# Reading a Helical Minibinder's Interface on Lumazine Synthase, Edit by Edit

The surface covered here is helical: one target helix near the start of the chain and a second near its end, side by side. It mixes greasy side chains with charged ones of both signs, so a binder needs hydrophobic contact and well-placed charge together. The target is 6,7-dimethyl-8-ribityllumazine synthase from Archaeoglobus fulgidus, and the binder is a 64-residue minibinder.

No binding experiment supports anything below: the structures and the outcomes are all computed predictions.

Target sequence: MEKVKLGMVVAEFNRDITYMMEILGKEHAEFLGAEVSEVIRVPGTFDIPIAVKKMLEKGRVDAVVAIGCVIEGETEHDEIVAQHAARKIMDLSLEYGKPVTLGISGPGMGRIAATERVDYAKRAVEAAVKLVKRLKEYDAEGS

Starting binder sequence: MSEEERLYYLFRIFMRILRYAKKNGGDLKELAEIAEKIIKAFVEKSDAPEYYKYFKKKIREVAQ

Backbone model:
Amino acid sequence: MEKVKLGMVVAEFNRDITYMMEILGKEHAEFLGAEVSEVIRVPGTFDIPIAVKKMLEKGRVDAVVAIGCVIEGETEHDEIVAQHAARKIMDLSLEYGKPVTLGISGPGMGRIAATERVDYAKRAVEAAVKLVKRLKEYDAEGS
Amino acid sequence: MSEEERLYYLFRIFMRILRYAKKNGGDLKELAEIAEKIIKAFVEKSDAPEYYKYFKKKIREVAQ
């Protein structure tokens, strides 16, 4: 089976946490025998969907992993923005027929607790790799 | 999980991140500064400055 190619979209808002998440995600992709071949860094969680769309339009990756962090008390709207970003990337995944997964630390927690959850990036990477492989297997069976 | 167990868990995560970044061309200075800042904040809440000095030393050794 060819090596799975992942794109990453990483929000820079709360970069101290999202950079750590990016690194752990890349490490886990390597462990799974996949490659993070493209990265787009965006200012905030609200900006994730347009970068995901761009990667999917270019068609060079098998899946996209979106990385973000939302800390309690920074704005009242951060949770709403995270919910809308998640809904939009699900729509993009269906539109382009490729997995788009989300690794988000927070919402509803402080900076230390969010740091303890940087491994959520690994879960998002693992889900993306598994989905690519399983959907390819399904397509091959249904001839 | 105790406060000490949480601190060691964070430290292990930071060391793993730094080692991977060192091998793969990441920004070690930025990552070390991030790790030191977060550990310092944690230690200040628990009033255990001896842990900060130890962890800071180890973080800086890897980031060289």
């Amino acid at each position: 089976m060819e090596k799975v190619k992942l794109g990453m979209v990483v929000a820079e808002f709360n970069r101290d946490i999202t950079y750590m998440m990016e690194i752990l995600g890349k490490e886990h992709a390597e462990f799974l025998g996949a490659e993070v071949s493209e990265v787009i860094r965006v200012p905030g969680t609200f900006d994730i969907p347009i970068a995901v769309k761009k990667m999917l339009e270019k068609g060079r990756v098998d899946a996209v992993v979106a990385i973000g962090c939302v800390i309690e008390g920074e704005t009242e709207h951060d949770e709403i923005v995270a919910q809308h970003a998640a809904r939009k990337i699900m729509d993009l995944s269906l539109e382009y027929g490729k997995p788009v997964t989300l690794g988000i630390s927070g919402p509803g927690m402080g900076r230390i607790a969010a740091t303890e959850r940087v491994d959520y990036a690994k879960r998002a990477v693992e889900a993306a790799v598994k989905l690519v492989k399983r959907l390819k297997e399904y397509d091959a069976e249904g001839s | 999980m105790s406060e000490e167990e949480r601190l060691y868990y964070l430290f292990r995560i930071f060391m793993r991140i730094l080692r991977y970044a060192k091998k793969n061309g990441g920004d070690l200075k930025e990552l070390a500064e991030i790790a030191e800042k977060i550990i310092k904040a944690f230690v200040e809440k628990s009033d255990a400055p001896e842990y900060y000095k130890y962890f800071k030393k180890k973080i800086r050794e890897v980031a060289q």

On the target, the first helix offers R15, D16, Y19, M20, I23, L24, K26, E27 and E30; the second offers R111, I112, T115, E116, V118 and D119. In the starting model, binder helix 1 placed L10, I13, F14, I17 and Y20 against this surface, with R6 paired to E116 and R16 to E27. Binder helix 2 added L31, I34, I38 and F42, and its E30 paired with the target's R15.

Each candidate was built on the reference, the best design so far, and replaced it only if the predicted effect was positive.

## I13T, L31V, K45E

This candidate changed I13 on helix 1 and L31 and K45 on helix 2. The predicted effect was strongly negative, so the starting design stayed the reference. I13 had rested on V118, while T13 only grazed V118 and L24. V31 kept L31's contact with Y19, and position 45 stayed at the fringe of I112. The smaller, more polar T13 may have cost some greasy contact, but the three edits came together.

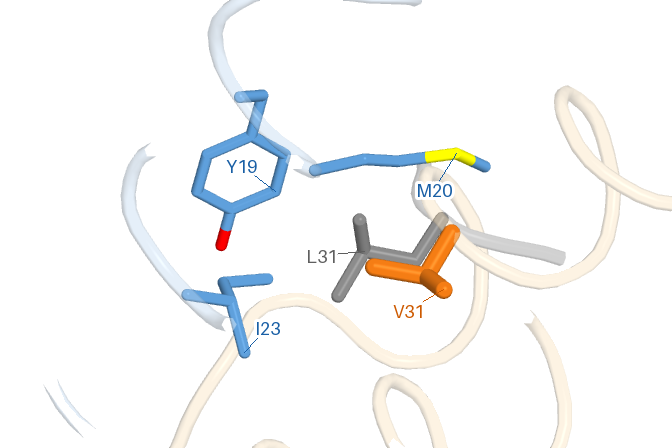
Close-up of L31V, with the old side chain in gray, the new one in orange and target residues Y19, M20 and I23 in blue. These views use one predicted model apiece and draw its polar contacts as dashes; the text goes by what most predictions agree on, which may be fewer bonds.

## L10N, F14N, Y20N

Three helix 1 positions became asparagine, and the predicted effect was strongly negative. L10 had lain against T115 and E116, F14 against M20 and T115, and Y20 against I23, K26 and E27 with a hydrogen bond to E30. With the edits, the model found no dependable placement. Small polar side chains probably cannot replace that much hydrophobic surface.

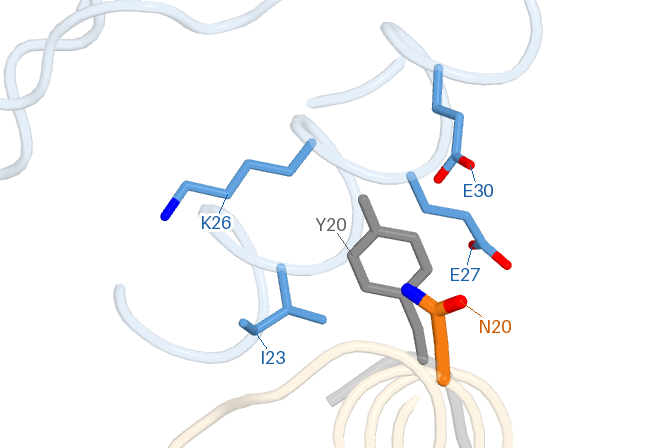
Close-up of Y20N, the variant laid onto the earlier design's pose, with target residues I23, K26, E27 and E30.

## Y20K, E30Y, K45W

This candidate edited Y20 near the end of helix 1, and E30 and K45 on helix 2. Again the predicted effect was strongly negative, and the binding pose became unreliable. The binder's E30 had paired with the target's R15 while touching Y19; tyrosine carries no negative charge to keep that pairing, a likely part of the loss. K45 had made only slight contact with I112.

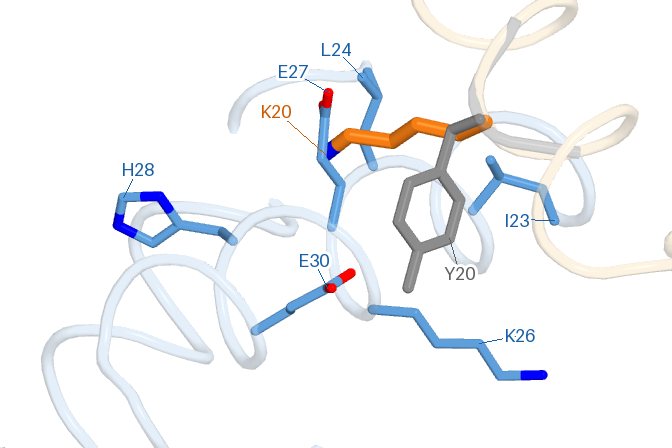
Close-up of Y20K, the variant laid onto the earlier design's pose, with target residues I23, L24, K26, E27, H28 and E30.

## R6A, R16K, L31A, F42Y

Two edits fell on each helix, and the predicted effect was strongly negative, with no trustworthy pose. R6 had paired with E116, R16 with E27, L31 had covered Y19, and F42 had covered I112. Alanine at 6 removes a positive charge that faced an acid, which plausibly hurt. R16K keeps its charge, so charge loss cannot be blamed there.

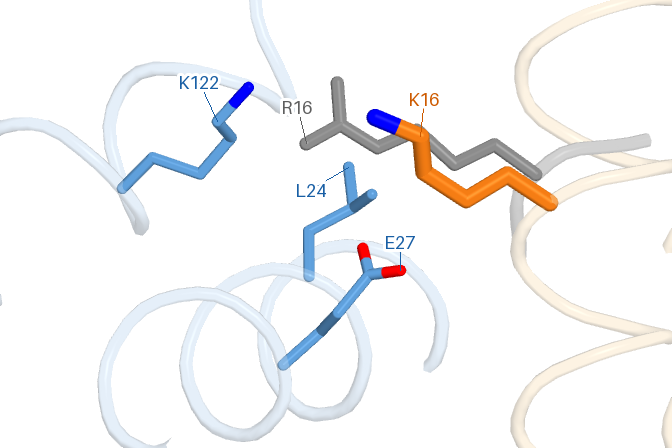
Close-up of R16K, with target residues L24, E27 and K122.

## Y20F, D27H, E30K

Here the edits sat at the end of helix 1, in the loop and at the start of helix 2. The predicted effect was strongly negative, and the reference held. Y20F removes the hydroxyl, and with it the hydrogen bond to the target's E30. D27 had touched Y19 and bonded to it through its own backbone. E30K sets a positive charge where an acid had paired with R15, so repulsion is a reasonable suspect. No firm pose remained.

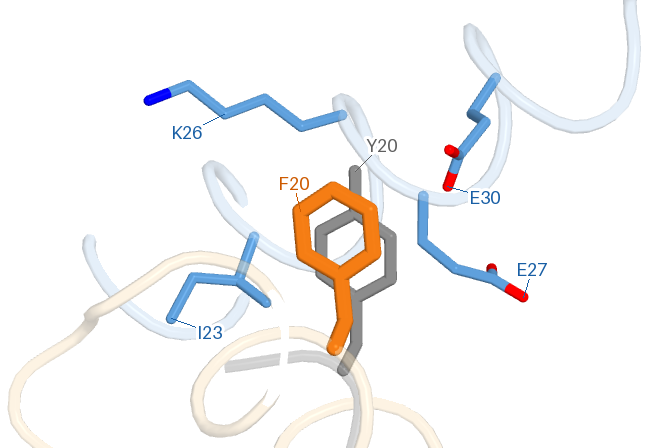
Close-up of Y20F, with target residues I23, K26, E27 and E30.

## F14Q, D27F, E30Q

This candidate altered F14 on helix 1, D27 in the loop and E30 on helix 2; the predicted effect was strongly negative. F14's contacts with M20 and T115, D27's with Y19 and E30's with R15 and Y19 could no longer be modelled reliably. Glutamine resembles glutamate in size but lacks its charge, so the lost pairing with R15 may have contributed.

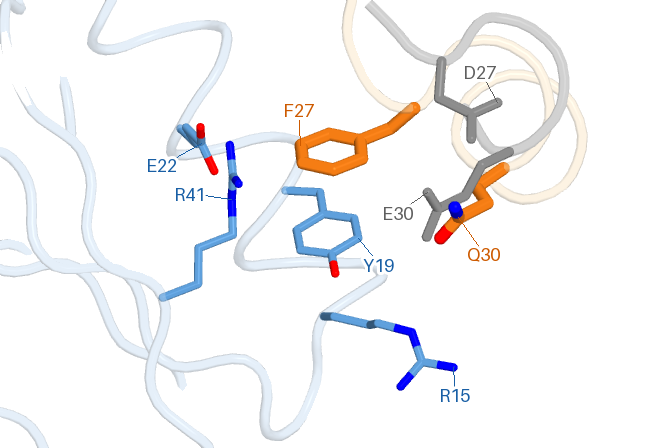
Close-up of D27F and E30Q, with target residues R15, Y19, E22 and R41.

## R6M, I17M, Y20L, E30D

Three helix 1 edits were joined by one at the start of helix 2. The predicted effect was strongly negative, with the placement left uncertain. I17 had nestled among M20, I23 and L24, and methionine is also greasy, so hydrophobicity alone does not explain the result. R6M does give up the positive charge facing E116, a likelier cost. E30D keeps its charge on a shorter side chain.

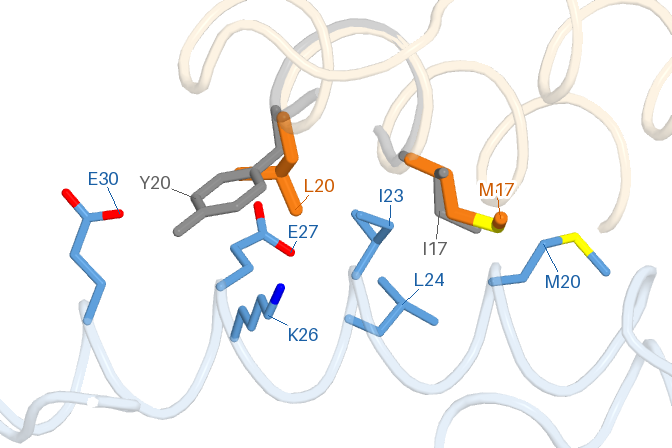
Close-up of Y20L and I17M, the variant laid onto the earlier design's pose, with target residues M20, I23, L24, K26, E27 and E30.

## R16Y, L31R

With one edit on each helix, the predicted effect was strongly negative and the pose was lost. R16 had paired with E27, though it also sat close to the like-charged K122. L31 had rested on Y19. Arginine at 31 puts a charge where a greasy side chain had been, which may be part of the trouble; the two edits were not separated.

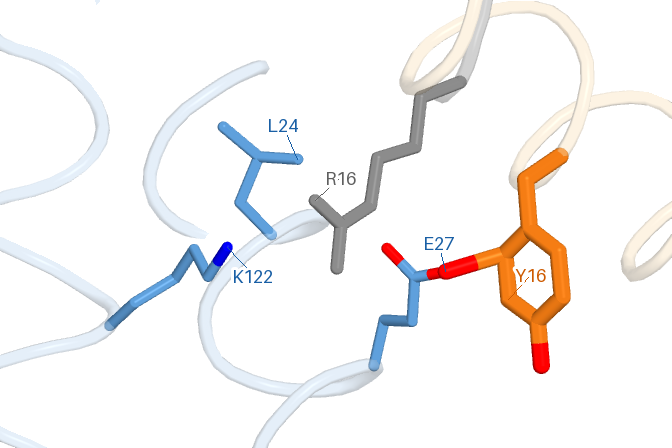
Close-up of R16Y, with target residues L24, E27 and K122.

## I38L, A41E

Both edits lay on helix 2, and the predicted effect was strongly positive, so L38 and E41 were carried into the new reference. L38 kept I38's contact with T115. A41 had only skimmed I112, whereas E41 formed a salt bridge with R111. That new pairing of opposite charges is the plainest explanation. Elsewhere, Y9 moved from E116 to D119, gaining a hydrogen bond.

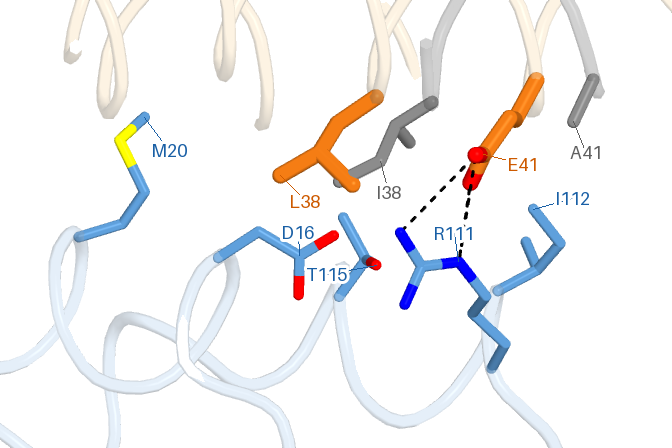
Close-up of I38L and A41E, with target residues D16, M20, R111, I112 and T115.

## R16E, Y20L

Against the new reference, these two helix 1 edits had a strongly negative predicted effect and were dropped. R16 had paired with E27, bonded to H28 and touched L24; E16 merely brushed L24. L20 still met I23 and E27 but lost K26 and E30. An acid at 16 faces the acidic E27, so repulsion probably contributed.

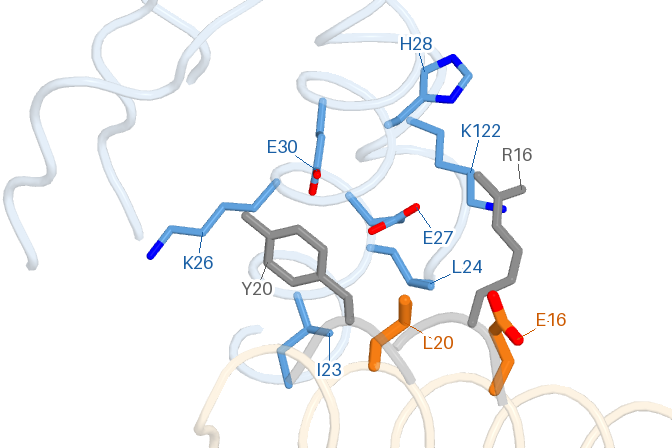
Close-up of Y20L and R16E, with target residues I23, L24, K26, E27, H28 and E30, and K122.

## E3A, I13T, L31V, S46F

This candidate returned to I13T and L31V and added E3A on helix 1 and S46F on helix 2. The predicted effect was plainly positive, and all four edits entered the reference. T13 touched L24 more lightly than I13 had, V31 held Y19 and I23 and gained M20, and F46 reached the edge of I112. Position 3 had no lasting target contact before or after. These small shifts do not clearly explain the gain.

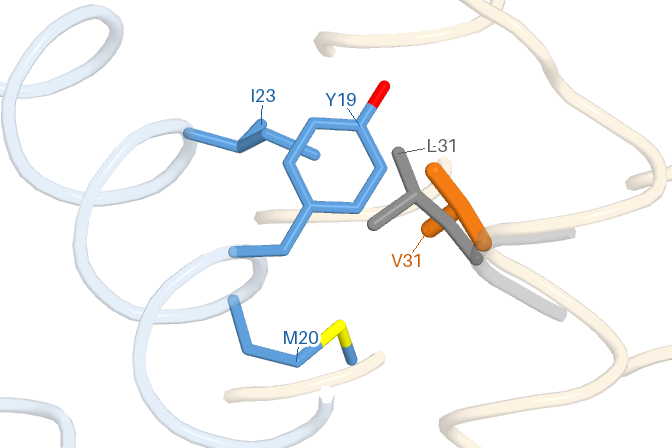
Close-up of L31V, with target residues Y19, M20 and I23.

## F14L, K37Y, R60Q

One edit fell on each helix, and the predicted effect was plainly negative, though not among the severest. L14 held M20 more loosely than F14 had. K37 had paired with D16 despite lying near R111; Y37 only grazed both. Losing a charge opposite D16 is a sensible suspect. R60, on helix 3, made no steady contact either way.

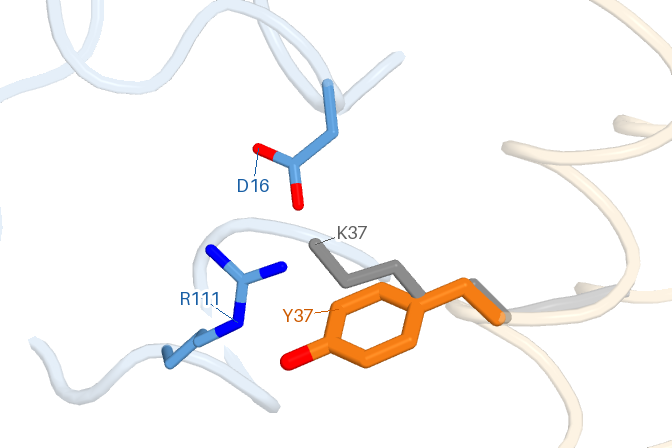
Close-up of K37Y, with target residues D16 and R111.

## I17F, Y20E, L38I, K45M

Two edits on each helix gave a strongly negative predicted effect and no dependable pose. I17 had sat among M20, I23 and L24, Y20 against I23, K26, E27 and E30, L38 against T115, and K45 against I112. Glutamate at 20 brings a negative charge close to the target's E27 and E30, which probably disfavored binding.

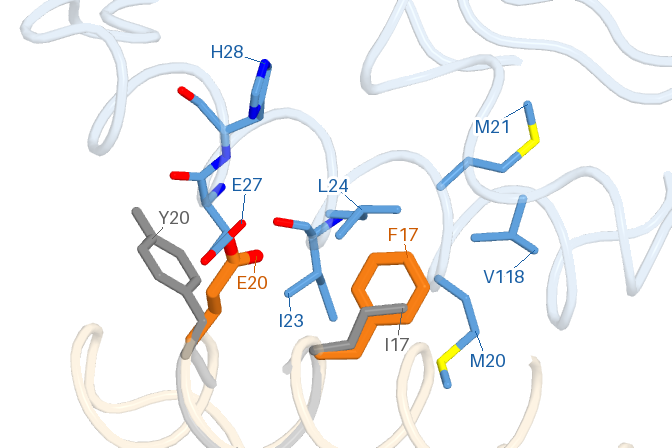
Close-up of I17F and Y20E, the variant laid onto the earlier design's pose, with target residues M20, M21, I23, L24, E27, H28 and V118.

## L10F, R16K, I17Q, F42K

Three helix 1 edits and one on helix 2 had a strongly negative predicted effect, and the placement did not hold. L10 had covered T115, R16 had paired with E27, and F42 had lain on I112 and E116. I17Q puts a polar side chain among M20, I23 and L24, a likely penalty.

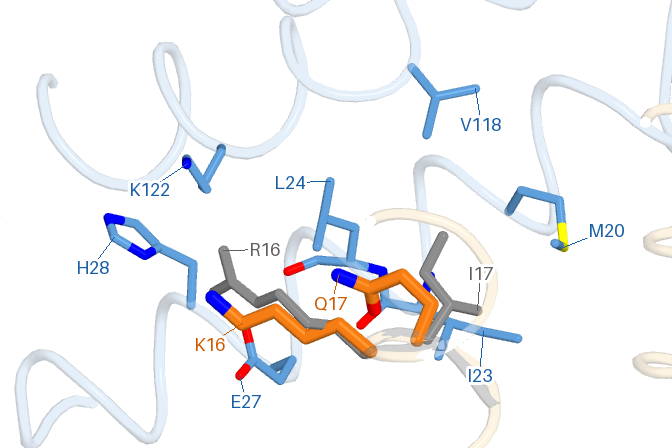
Close-up of I17Q and R16K, the variant laid onto the earlier design's pose, with target residues M20, I23, L24, E27, H28, V118 and K122.

## L18A, K37Y

This pair joined a helix 1 edit to a repeat of K37Y on helix 2. The predicted effect was strongly negative, and the pose was lost as well. K37Y again gave up the charge that had paired with D16. L18 had no steady target contact, so the interface does not show what L18A did; the smaller side chain may have disturbed the binder itself.

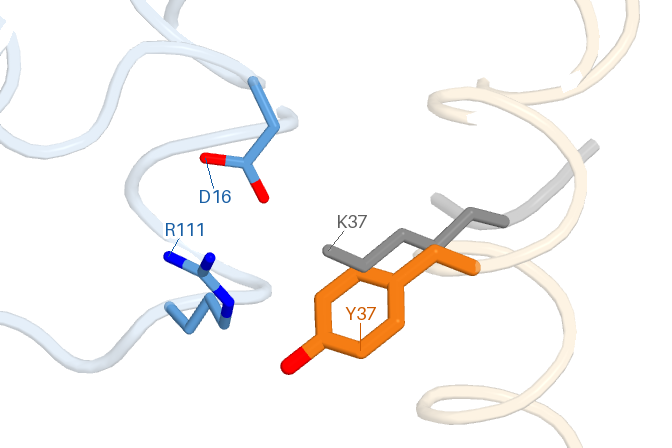
Close-up of K37Y, with target residues D16 and R111.

## F14L, L38Y, V43T

The predicted effect of this candidate, with one helix 1 edit and two on helix 2, was strongly negative. Y38 actually gained contacts, touching I17, M20 and T115 and bonding to the backbone of D16. Yet L14 only skimmed M20, and L10, V31 and E41 lost contacts with T115, I23 and R111. The bulkier Y38 may have displaced its neighbors. V43 made no steady contact before or after.

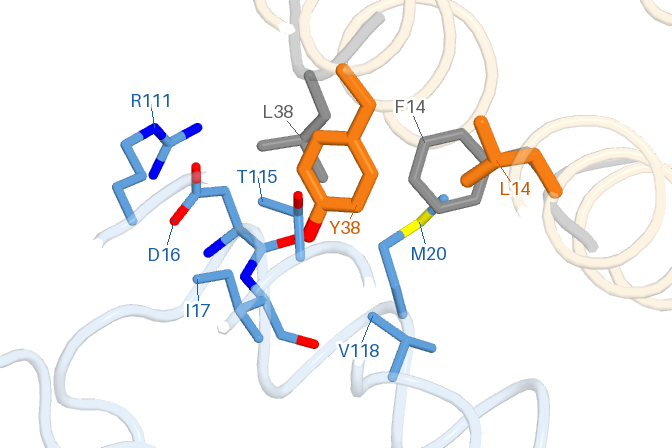
Close-up of L38Y and F14L, with target residues D16, I17, M20, R111, T115 and V118.

## L10M, K37T, L38F, F42M

One helix 1 edit and three on helix 2 produced a strongly negative predicted effect. M10 and F38 touched more of the target than the leucines they replaced, F38 reaching D16, I17, R111 and T115. However, T37 lost the salt bridge with D16, and M42 kept E116 but lost I112. The missing charge at 37 offers one plausible reason.

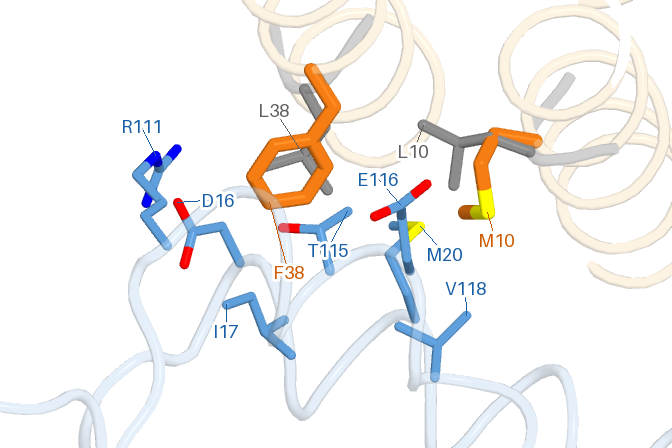
Close-up of L38F and L10M, with target residues D16, I17, M20, R111, T115, E116 and V118.

## Y9K, R16T, F42L

Two edits on helix 1 and one on helix 2 gave a plainly positive predicted effect, and all three joined the reference. K9 only brushed D119, where Y9 had made a hydrogen bond. T16 still touched E27 but without a salt bridge. L42 held I112 and E116 and added T115, so its retained greasy contact may have helped. The contacts do not settle which edit mattered most.

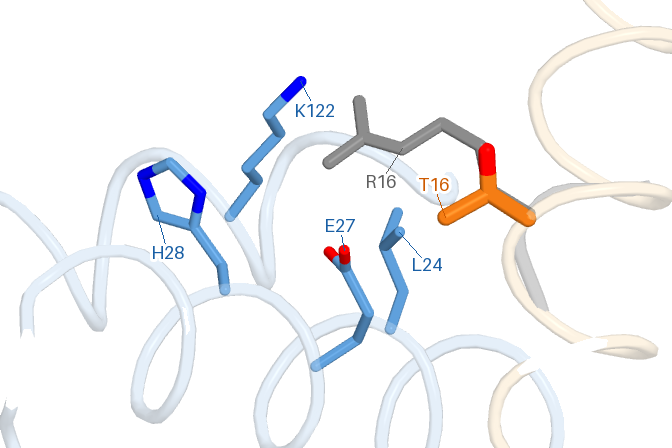
Close-up of R16T, with target residues L24, E27, H28 and K122.

## F14A, V31A, L38D

These edits, one on helix 1 and two on helix 2, had a strongly negative predicted effect, and the model lost its confident placement. F14 had met M20, V31 had covered Y19, M20 and I23, and L38 had touched D16, I17 and T115. Aspartate at 38 would set an acid near the acidic D16, a likely source of repulsion.

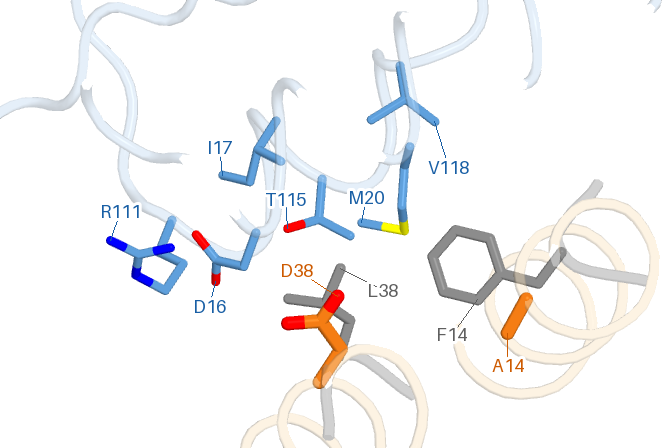
Close-up of L38D and F14A, with target residues D16, I17, M20, R111, T115 and V118.

## The best design overall

The best prediction came from the reference that gained Y9K, R16T and F42L. It also carries E3A, I13T, L31V, I38L, A41E and S46F, and its predicted improvement over the starting design was large.

Final binder sequence: MSAEERLYKLFRTFMTILRYAKKNGGDLKEVAEIAEKLIKELVEKFDAPEYYKYFKKKIREVAQ

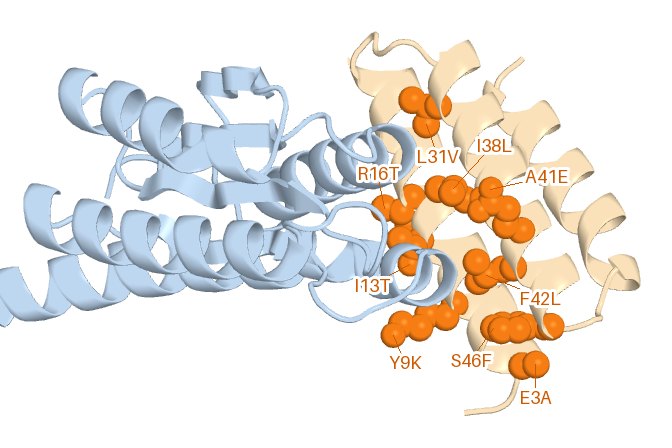
The whole final complex, with the target in pale blue, the binder in pale orange and the side chains that differ from the start as orange spheres.

## What this target wants from a binder

The predictions favor a greasy core on binder helix 1: leucine at 10, phenylalanine at 14, isoleucine at 17 and tyrosine at 20, facing T115, M20, I23, L24 and the nearby charged residues. Every replacement tried at these four positions sat in a losing candidate, but always alongside other edits, so the case is consistent rather than proven.

On helix 2, valine at 31 and leucine at 38 and 42 suit the surface around Y19, M20, T115 and I112. Valine at 31 appeared in both a losing and a winning candidate, so context matters. Alanine or arginine there, and polar, acidic or aromatic side chains at 38, appeared only in losing ones.

Charge should be matched to its partner. The predictions favor a positive residue at 6 for E116 and at 37 for D16, and an acid at 30 for R15 and at 41 for R111. Position 16 is a caution: lysine, tyrosine and glutamate all appeared in losing candidates, yet threonine, which has no charge, was accepted. A salt bridge there seems dispensable.

What to avoid, then, is acid facing the target's acids, polar side chains in the greasy core, and trust in contact gains alone: larger side chains at 38 touched more of the target and still came with worse predictions.